The target was a YdhG-like domain-containing protein.

Target sequence: MAAGQPPSTSSRNQRAAFDILPLVKKSKSGKGSSPLKRKGPPKTVGEYLRRVSEPARSRLNKMRAVIRSLVPRQATETISYGMPAFKHNGIMVWFAAFSDHCSLFPTASIIAKFKSQLKGFSTSKGTIHFPLDKPLPIPLIKRIVKARVTQLQKRRP

Starting minibinder sequence: MTIDERDERAKQALMRRYPAKTDAARERAQELLLSLADALDASPGVTAEDITDEDLEALIEIARNPDEAEMFRRGDVLFERIVARARRRLQ

The predicted pose of the binder on its target:
């Protein structure tokens, strides 16, 4: 059996690839379950954004523009881990849309630095969540992105 | 093949083996993968090639944990194991 899960949890059915197999069906037009069609992972940030519904698309586009204005001109956009990112000698930040929020991943060290300013937001270890039912805190996002850019510049010879 | 290309191929393999059933499950898997990427960036010489099929299956199971703090805690344990294995390879 190929599943390396610990035996102490519930039956191995939940840990095995079995729960995944029904979802592994080929993504095709006419899948029929939701308005979002899956045609393989997006290859560009533009393609990613075209698949995102409103209001998340507009929110993410605004975040994208803010980040673009703050990263070095040499930075490029890419898709990494299935999510939009800005890249310049490694990934500077990731940003993404989900069903009820947009996320910014500026790294765990930056989130720790902004702990007090992030008290009103849901965060994970390295990700900040911006709910779709509230306006984006553009000034805070700018400070966070600028701090990440400065951090990377100081570490580079 | 560049380091970035190897990392993306491993990420694609993981996402192919764990297509999320819901948006919430997809988000959790992506957040865990970002945490892994952060850990790998902090560990020079460790690459996506150090990630085994068993590690990928463990990541999938960890991503299913509804307790976010526990999910990341278990993720950190796995990442340390991956790094330790890679350090032995580099010696």
């Amino acid at each position: 059996m190929a599943a390396g899960q610990p035996p102490s949890t519930s039956s191995r059915n939940q840990r095995a690839a079995f729960d995944i197999l029904p979802l592994v069906k080929k993504s095709k037009s006419g899948k029929g379950s939701s308005p979002l069609k899956r045609k393989g992972p997006p290859k560009t940030v533009g393609e990613y954004l075209r698949r995102v519904s409103e209001p998340a698309r507009s929110r993410l586009n605004k975040m994208r523009a803010v980040i673009r204005s703050l990263v070095p001109r040499q930075a490029t956009e890419t898709i990494s881990y299935g999510m939009p990112a800005f890249k310049h000698n490694g990934i500077m930040v990731w940003f993404a849309a989900f069903s009820d929020h947009c996320s910014l991943f500026p790294t765990a060290s930056i989130i720790a630095k902004f702990k007090s300013q992030l008290k009103g937001f849901s965060t994970s270890k390295g990700t900040i969540h911006f709910p779709l039912d509230k306006p984006l805190p553009i000034p805070l996002i700018k400070r966070i992105v600028k701090a990440r850019v400065t951090q990377l510049q100081k570490r580079r010879p | 093949m560049t380091i970035d290309e190897r990392d993306e191929r491993a990420k694609q393999a993981l996402m192919r083996r764990y297509p999320a059933k819901t948006d919430a499950a997809r988000e959790r898997a992506q957040e865990l993968l970002l945490s892994l990427a952060d850990a790998l960036d902090a560990s020079p010489g460790v690459t996506a090639e150090d990630i085994t099929d068993e590690d990928l299956e463990a990541l999938i199971e960890i991503a299913r944990n509804p307790d976010e703090a526990e999910m990341f805690r278990r993720g950190d344990v796995l990442f340390e194991r991956i790094v330790a294995r890679a350090r032995r390879r580099l010696q």

All structures and outcomes described here are computed predictions, untested by experiment.

The substitution L34V, in helix 2 of the binder, was predicted to improve binding greatly. Leucine had lain against target Y81, M83, W94 and F105, and valine kept all but M83. The binder shifted, bringing its D23 against target F98 and into hydrogen bonds with S99. The shorter side chain may have let the helix settle better on this aromatic surface. The variant became the running best.

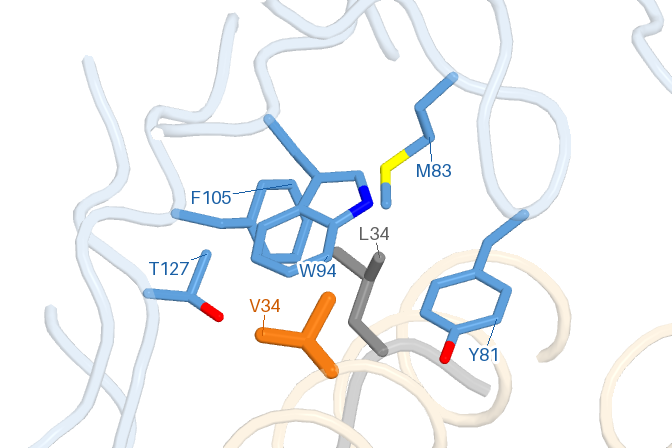
L34V beside target Y81, M83, W94 and F105, with the old side chain gray, the new one orange and target residues blue. Each close-up shows one of several predicted models, with close polar atoms joined by dashes; only those that persist from model to model count as bonds in the text.

E27V, also in helix 2, ranked lower than the running best. The glutamate had rested on target F98 and H101 and hydrogen-bonded to H101, S103 and H129. Valine, whose side chain cannot make such bonds, only grazed target R155 in a different binding arrangement.

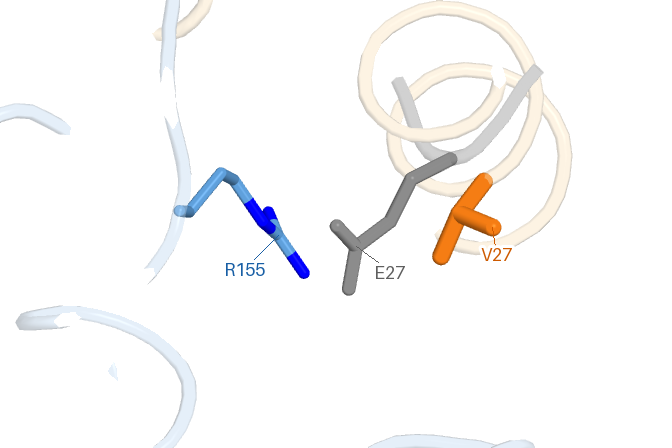
E27V near target R155, with the earlier binder superimposed on the new pose.

The calculation strongly disfavored A37L. The binder's alanine had sat against target Y81 and W94, and with leucine the complex could not be modelled reliably. A plausible inference is that there was little room for more than a methyl group between helix 2 and these rings.

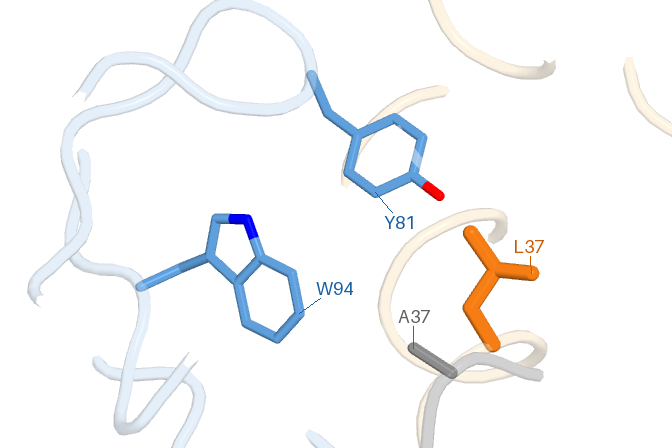
A37L with target Y81 and W94.

E27Q was expected to hurt binding. Glutamine retained the contact with target F98 and the hydrogen bonds to H101 and H129, but lacked the bond to S103, and the binder adopted a different placement. Since the two side chains are nearly the same size, the result suggests that this polar site preferred a charged carboxylate to a neutral amide.

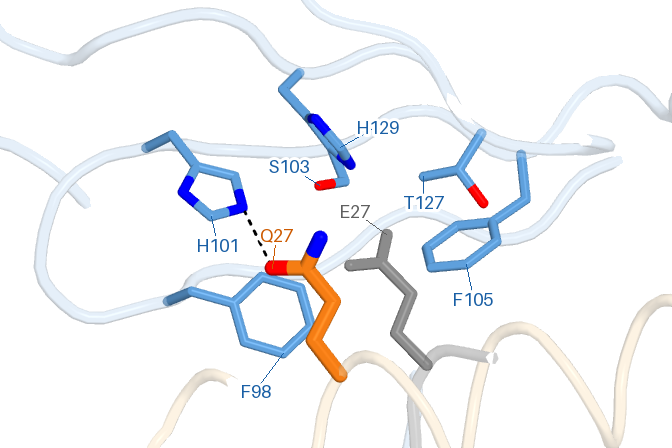
E27Q among target F98, H101, S103 and H129.

V34W ranked far lower. Valine had fitted against target Y81, W94 and F105, whereas the tryptophan variant had no dependable placement. Together with the advantage of valine over leucine, this suggests that the site suited a compact hydrophobic group and that an indole crowded it.

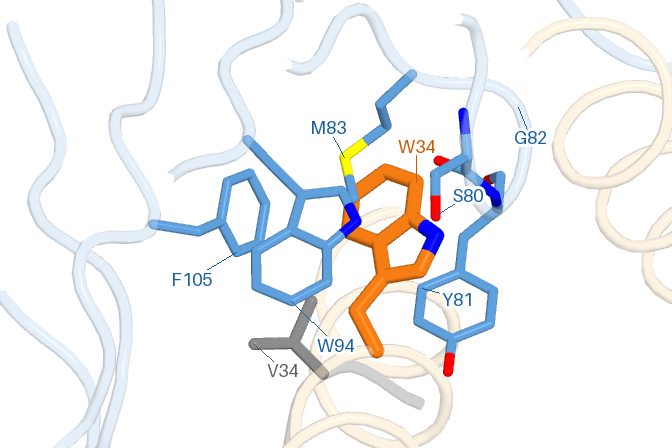
V34W superimposed on the earlier design's pose, beside target Y81, M83, W94 and F105.

At the neighboring binder position, L33I was computed to be unfavorable. Both isomers touched target Y81, but the binder moved and its V34 lost contact with target F105. Branching closer to the backbone may have disturbed the seating of helix 2.

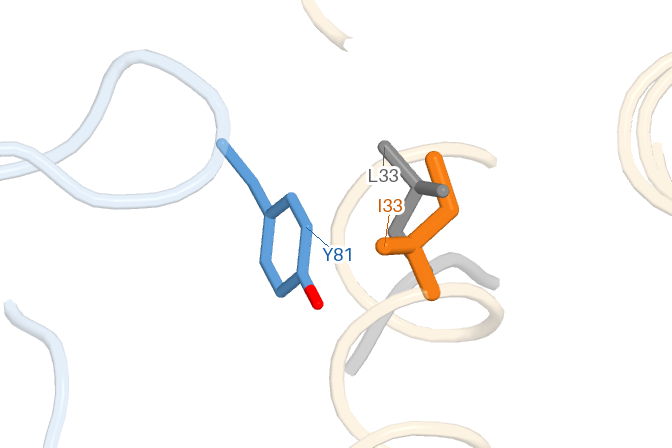
L33I next to target Y81.

E27A was predicted to impair binding severely. Alanine still met target F98 but gave up the hydrogen bonds to H101, S103 and H129. In the shifted complex, binder D41 also lost its salt bridge to target R156. A new hydrogen bond from binder D38 to the backbone of target A108 apparently did not compensate.

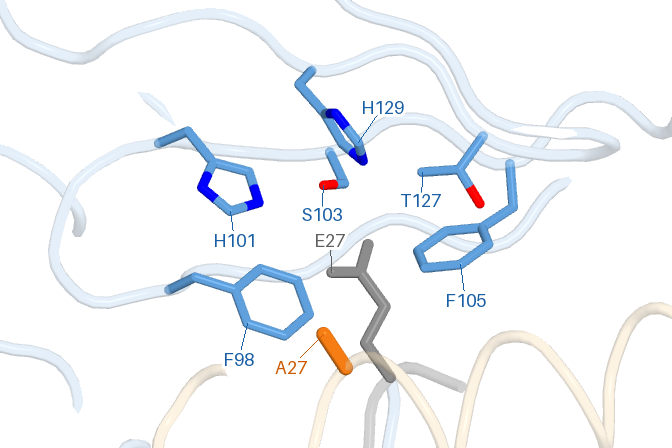
E27A with target F98, H101, S103 and H129.

D23Q, early in helix 2, was disfavored by the calculation. Aspartate had contacted target F98 and hydrogen-bonded to the backbone and side chain of S99, whereas glutamine merely brushed S99. As the binder moved, its E27 exchanged the bonds to target H101, S103 and H129 for one to the S99 backbone, and its D38 bonded to the backbone of target A108. The short carboxylate may therefore have helped to position E27 as well as making its own contacts.

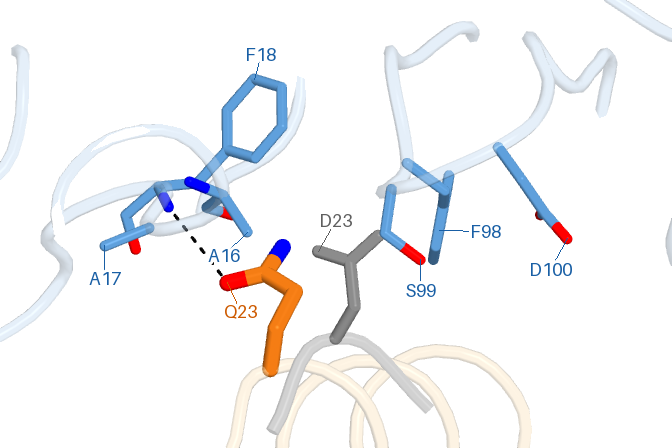
D23Q near target F98, S99 and D100.

D38G was computed to be highly unfavorable. The aspartate had lain against target T107 and formed a salt bridge with R155, and glycine made no lasting contact. Binder D23 also came away from target F98 and S99, although binder E27 reached the S99 backbone and V34 reached target M83. The lost charge pair probably contributed, as may glycine's tendency to destabilize a helix.

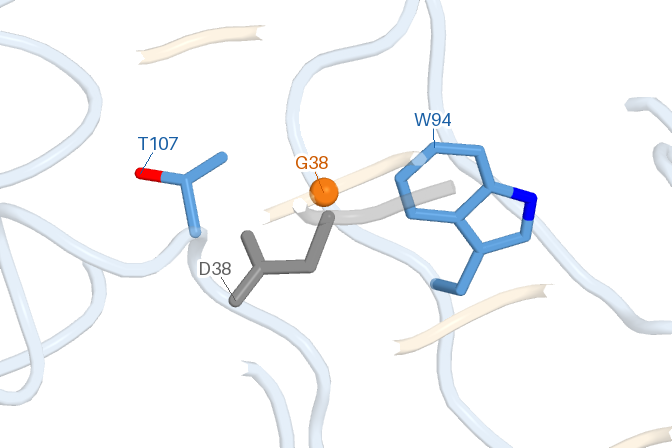
D38G beside target W94 and T107, with the earlier binder overlaid on the new pose.

The variant carrying Q30I, in the middle of helix 2, ranked lower. Glutamine had touched target M83 and hydrogen-bonded to the backbone of Y81, while isoleucine made only nonpolar contacts, with M83 and F105. Binder E27 gained contact with target T127, but binder V34 parted from F105. The new hydrophobic contact seems to have been a poor exchange for the backbone hydrogen bond.

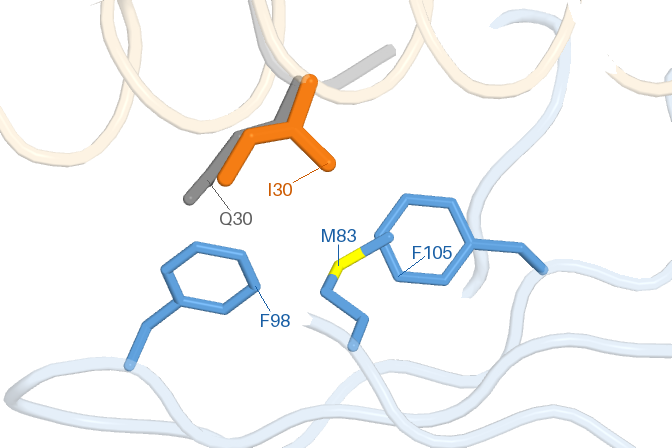
Q30I with target M83, F98 and F105, the earlier binder aligned to the new pose.

D41T was predicted to impair binding. This aspartate, far along helix 2, had paired with target R156. The uncharged threonine found no consistent partner and the binder shifted, which suggests that negative charge was useful opposite the target's arginines.

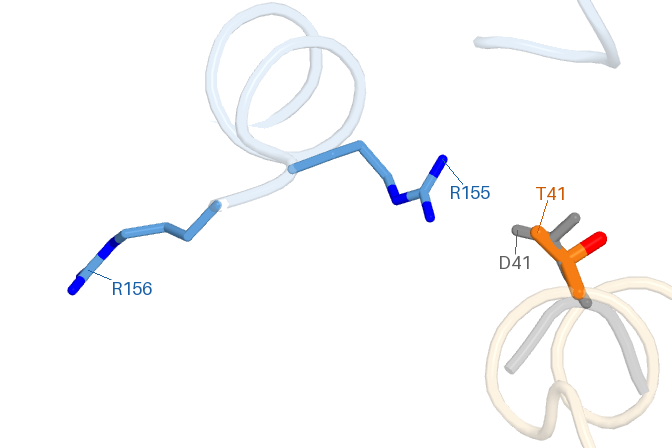
D41T near target R155 and R156.

E27L was expected to hurt binding considerably. The binder took up a different position, with leucine against target F98 and none of the glutamate's hydrogen bonds. Hydrophobic contact alone apparently could not replace those bonds, although the contacts did not explain why leucine and alanine fared worse than valine.

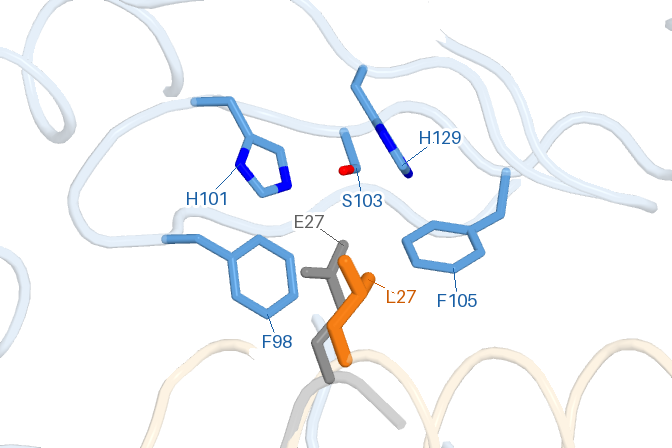
E27L among target F98, H101, S103 and H129, with the earlier binder superimposed on the new pose.

K11Y, in helix 1, was strongly favored by the calculation. Lysine and tyrosine both lay against target Y81, so the binder shifted without this position acquiring a new partner. A rigid aromatic ring may have offered Y81 a broader surface than the flexible, charged lysine did, but the contacts alone did not account for the size of the gain. K11Y joined L34V in the running best.

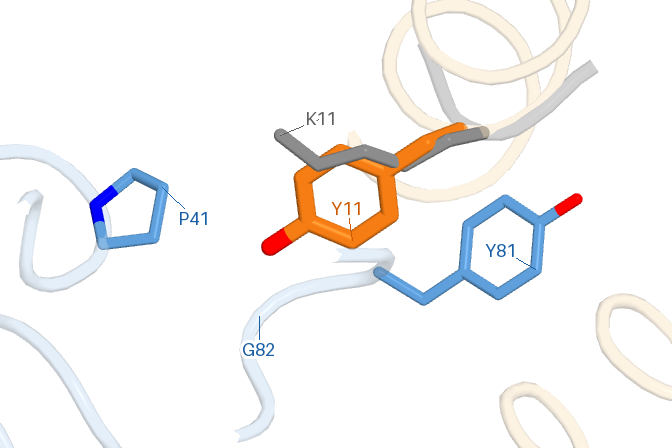
K11Y beside target P41, Y81 and G82.

On that background, L33F ranked higher and was carried forward. Phenylalanine remained against target Y81, although the hydrogen bond from the binder backbone at this position disappeared. Binder E8 gained contact with Y81, and both E8 and Y11 formed hydrogen bonds to its backbone. Meanwhile, binder A37 drew away from Y81 and binder E27 no longer rested against target H101, though it kept that hydrogen bond. The flat ring may have helped helices 1 and 2 close around the target tyrosine.

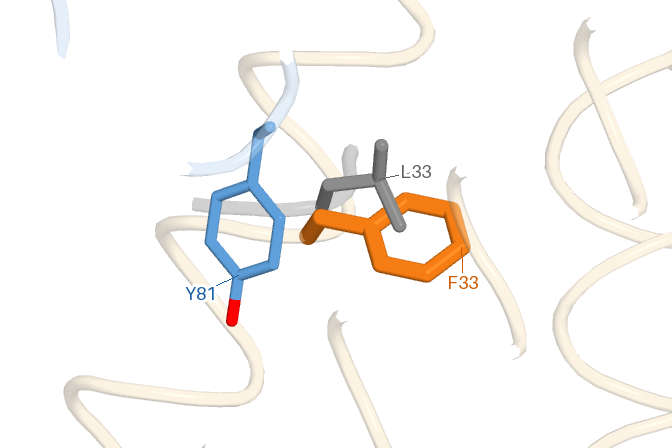
L33F next to target Y81.

E31D, in helix 2, was computed to be about neutral, and the running best kept its glutamate. That residue had hydrogen-bonded to target S124 and T127. Aspartate kept the S124 bond, bonded to the backbone of target K125 and G126, and touched F105 and T127. Binder S35 also met target K125, but binder D38 lost a salt bridge to target R148. The gains and losses appear to have cancelled.

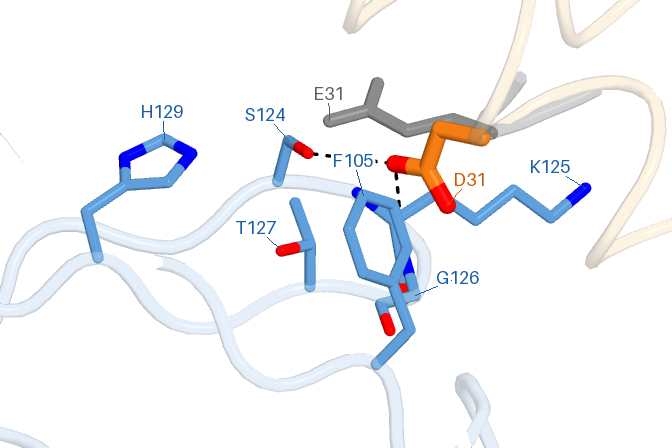
E31D with target F105, S124, K125, G126 and T127.

The calculation disfavored D23A. Alanine lost the hydrogen bonds to target S99 and scarcely reached F98. Farther along the helix, binder D38 lost its salt bridges to target R148 and R155 and bonded to the A108 backbone. Binder Q30 moved from target F105 to F98, and binder S35 met target K125. As with glutamine at position 23, removing the carboxylate seemed to unsettle contacts well beyond its own.

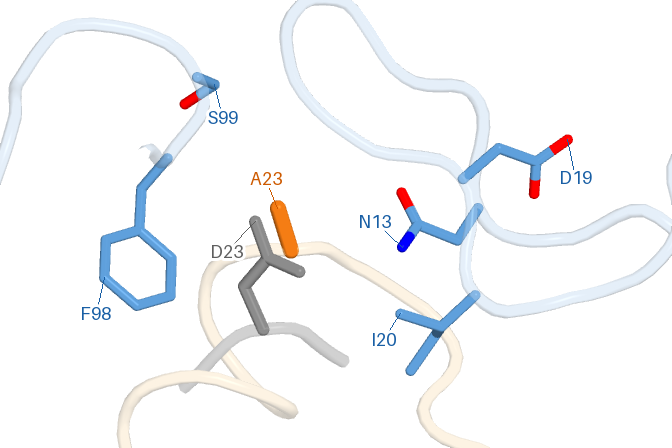
D23A near target I20, F98 and S99.

R26V ranked lower than the running best. This helix 2 arginine had leaned on target F98, whereas valine made no persistent contact in the shifted complex. Valine was probably too short to reach the ring, and it is also less suited to a helix.

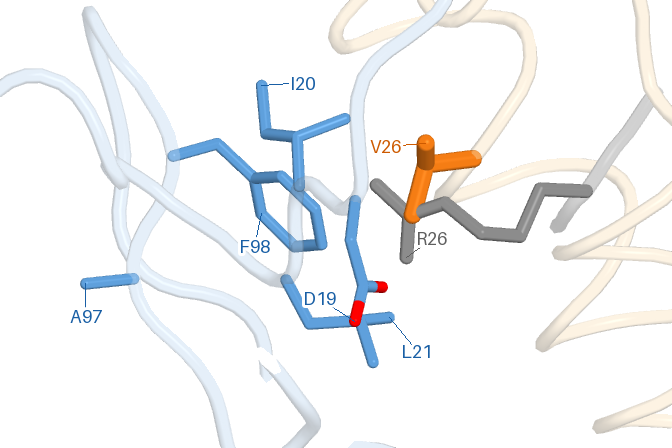
R26V with target D19, I20, L21, A97 and F98.

The best design overall was K11Y/L33F/L34V, which ranked far higher than the start and had a confidently predicted interface.

Final sequence: MTIDERDERAYQALMRRYPAKTDAARERAQELFVSLADALDASPGVTAEDITDEDLEALIEIARNPDEAEMFRRGDVLFERIVARARRRLQ

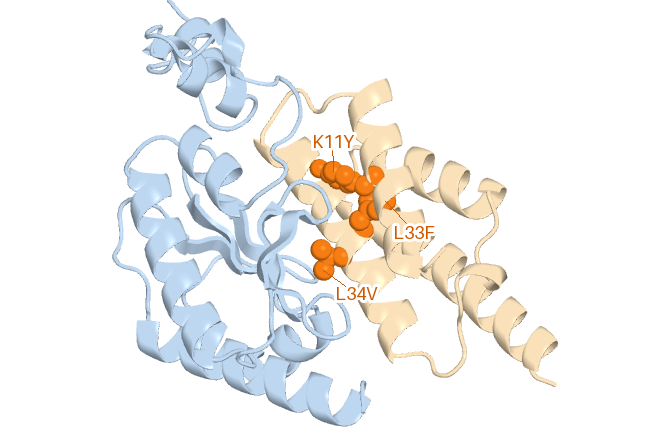
The final complex, with the target pale blue, the binder pale orange and the K11Y/L33F/L34V side chains as orange spheres.

The predictions favored a binder whose helix 2 carried most of the interface, with helix 1 helping to enclose target Y81. Around that tyrosine they preferred aromatic side chains, Y11 and F33, and a glutamine at binder position 30 able to bond to the target backbone. Against target W94 and its neighboring rings they preferred small hydrophobic residues, V34 and A37. Larger side chains at either position were heavily disfavored, and isoleucine at 33 was also unfavorable.

Around this hydrophobic center, the predictions favored binder carboxylates: D23 for target S99, E27 for target H101, S103 and H129, and D38 and D41 for the target's arginines R148, R155 and R156. They also preferred the long side chain of binder R26 against target F98, while binder position 31 accepted either glutamate or aspartate. On these calculations, the main things to avoid were bulk at positions 34 and 37 and neutral replacements at 23, 27, 38 and 41, even one as conservative as glutamine for glutamate.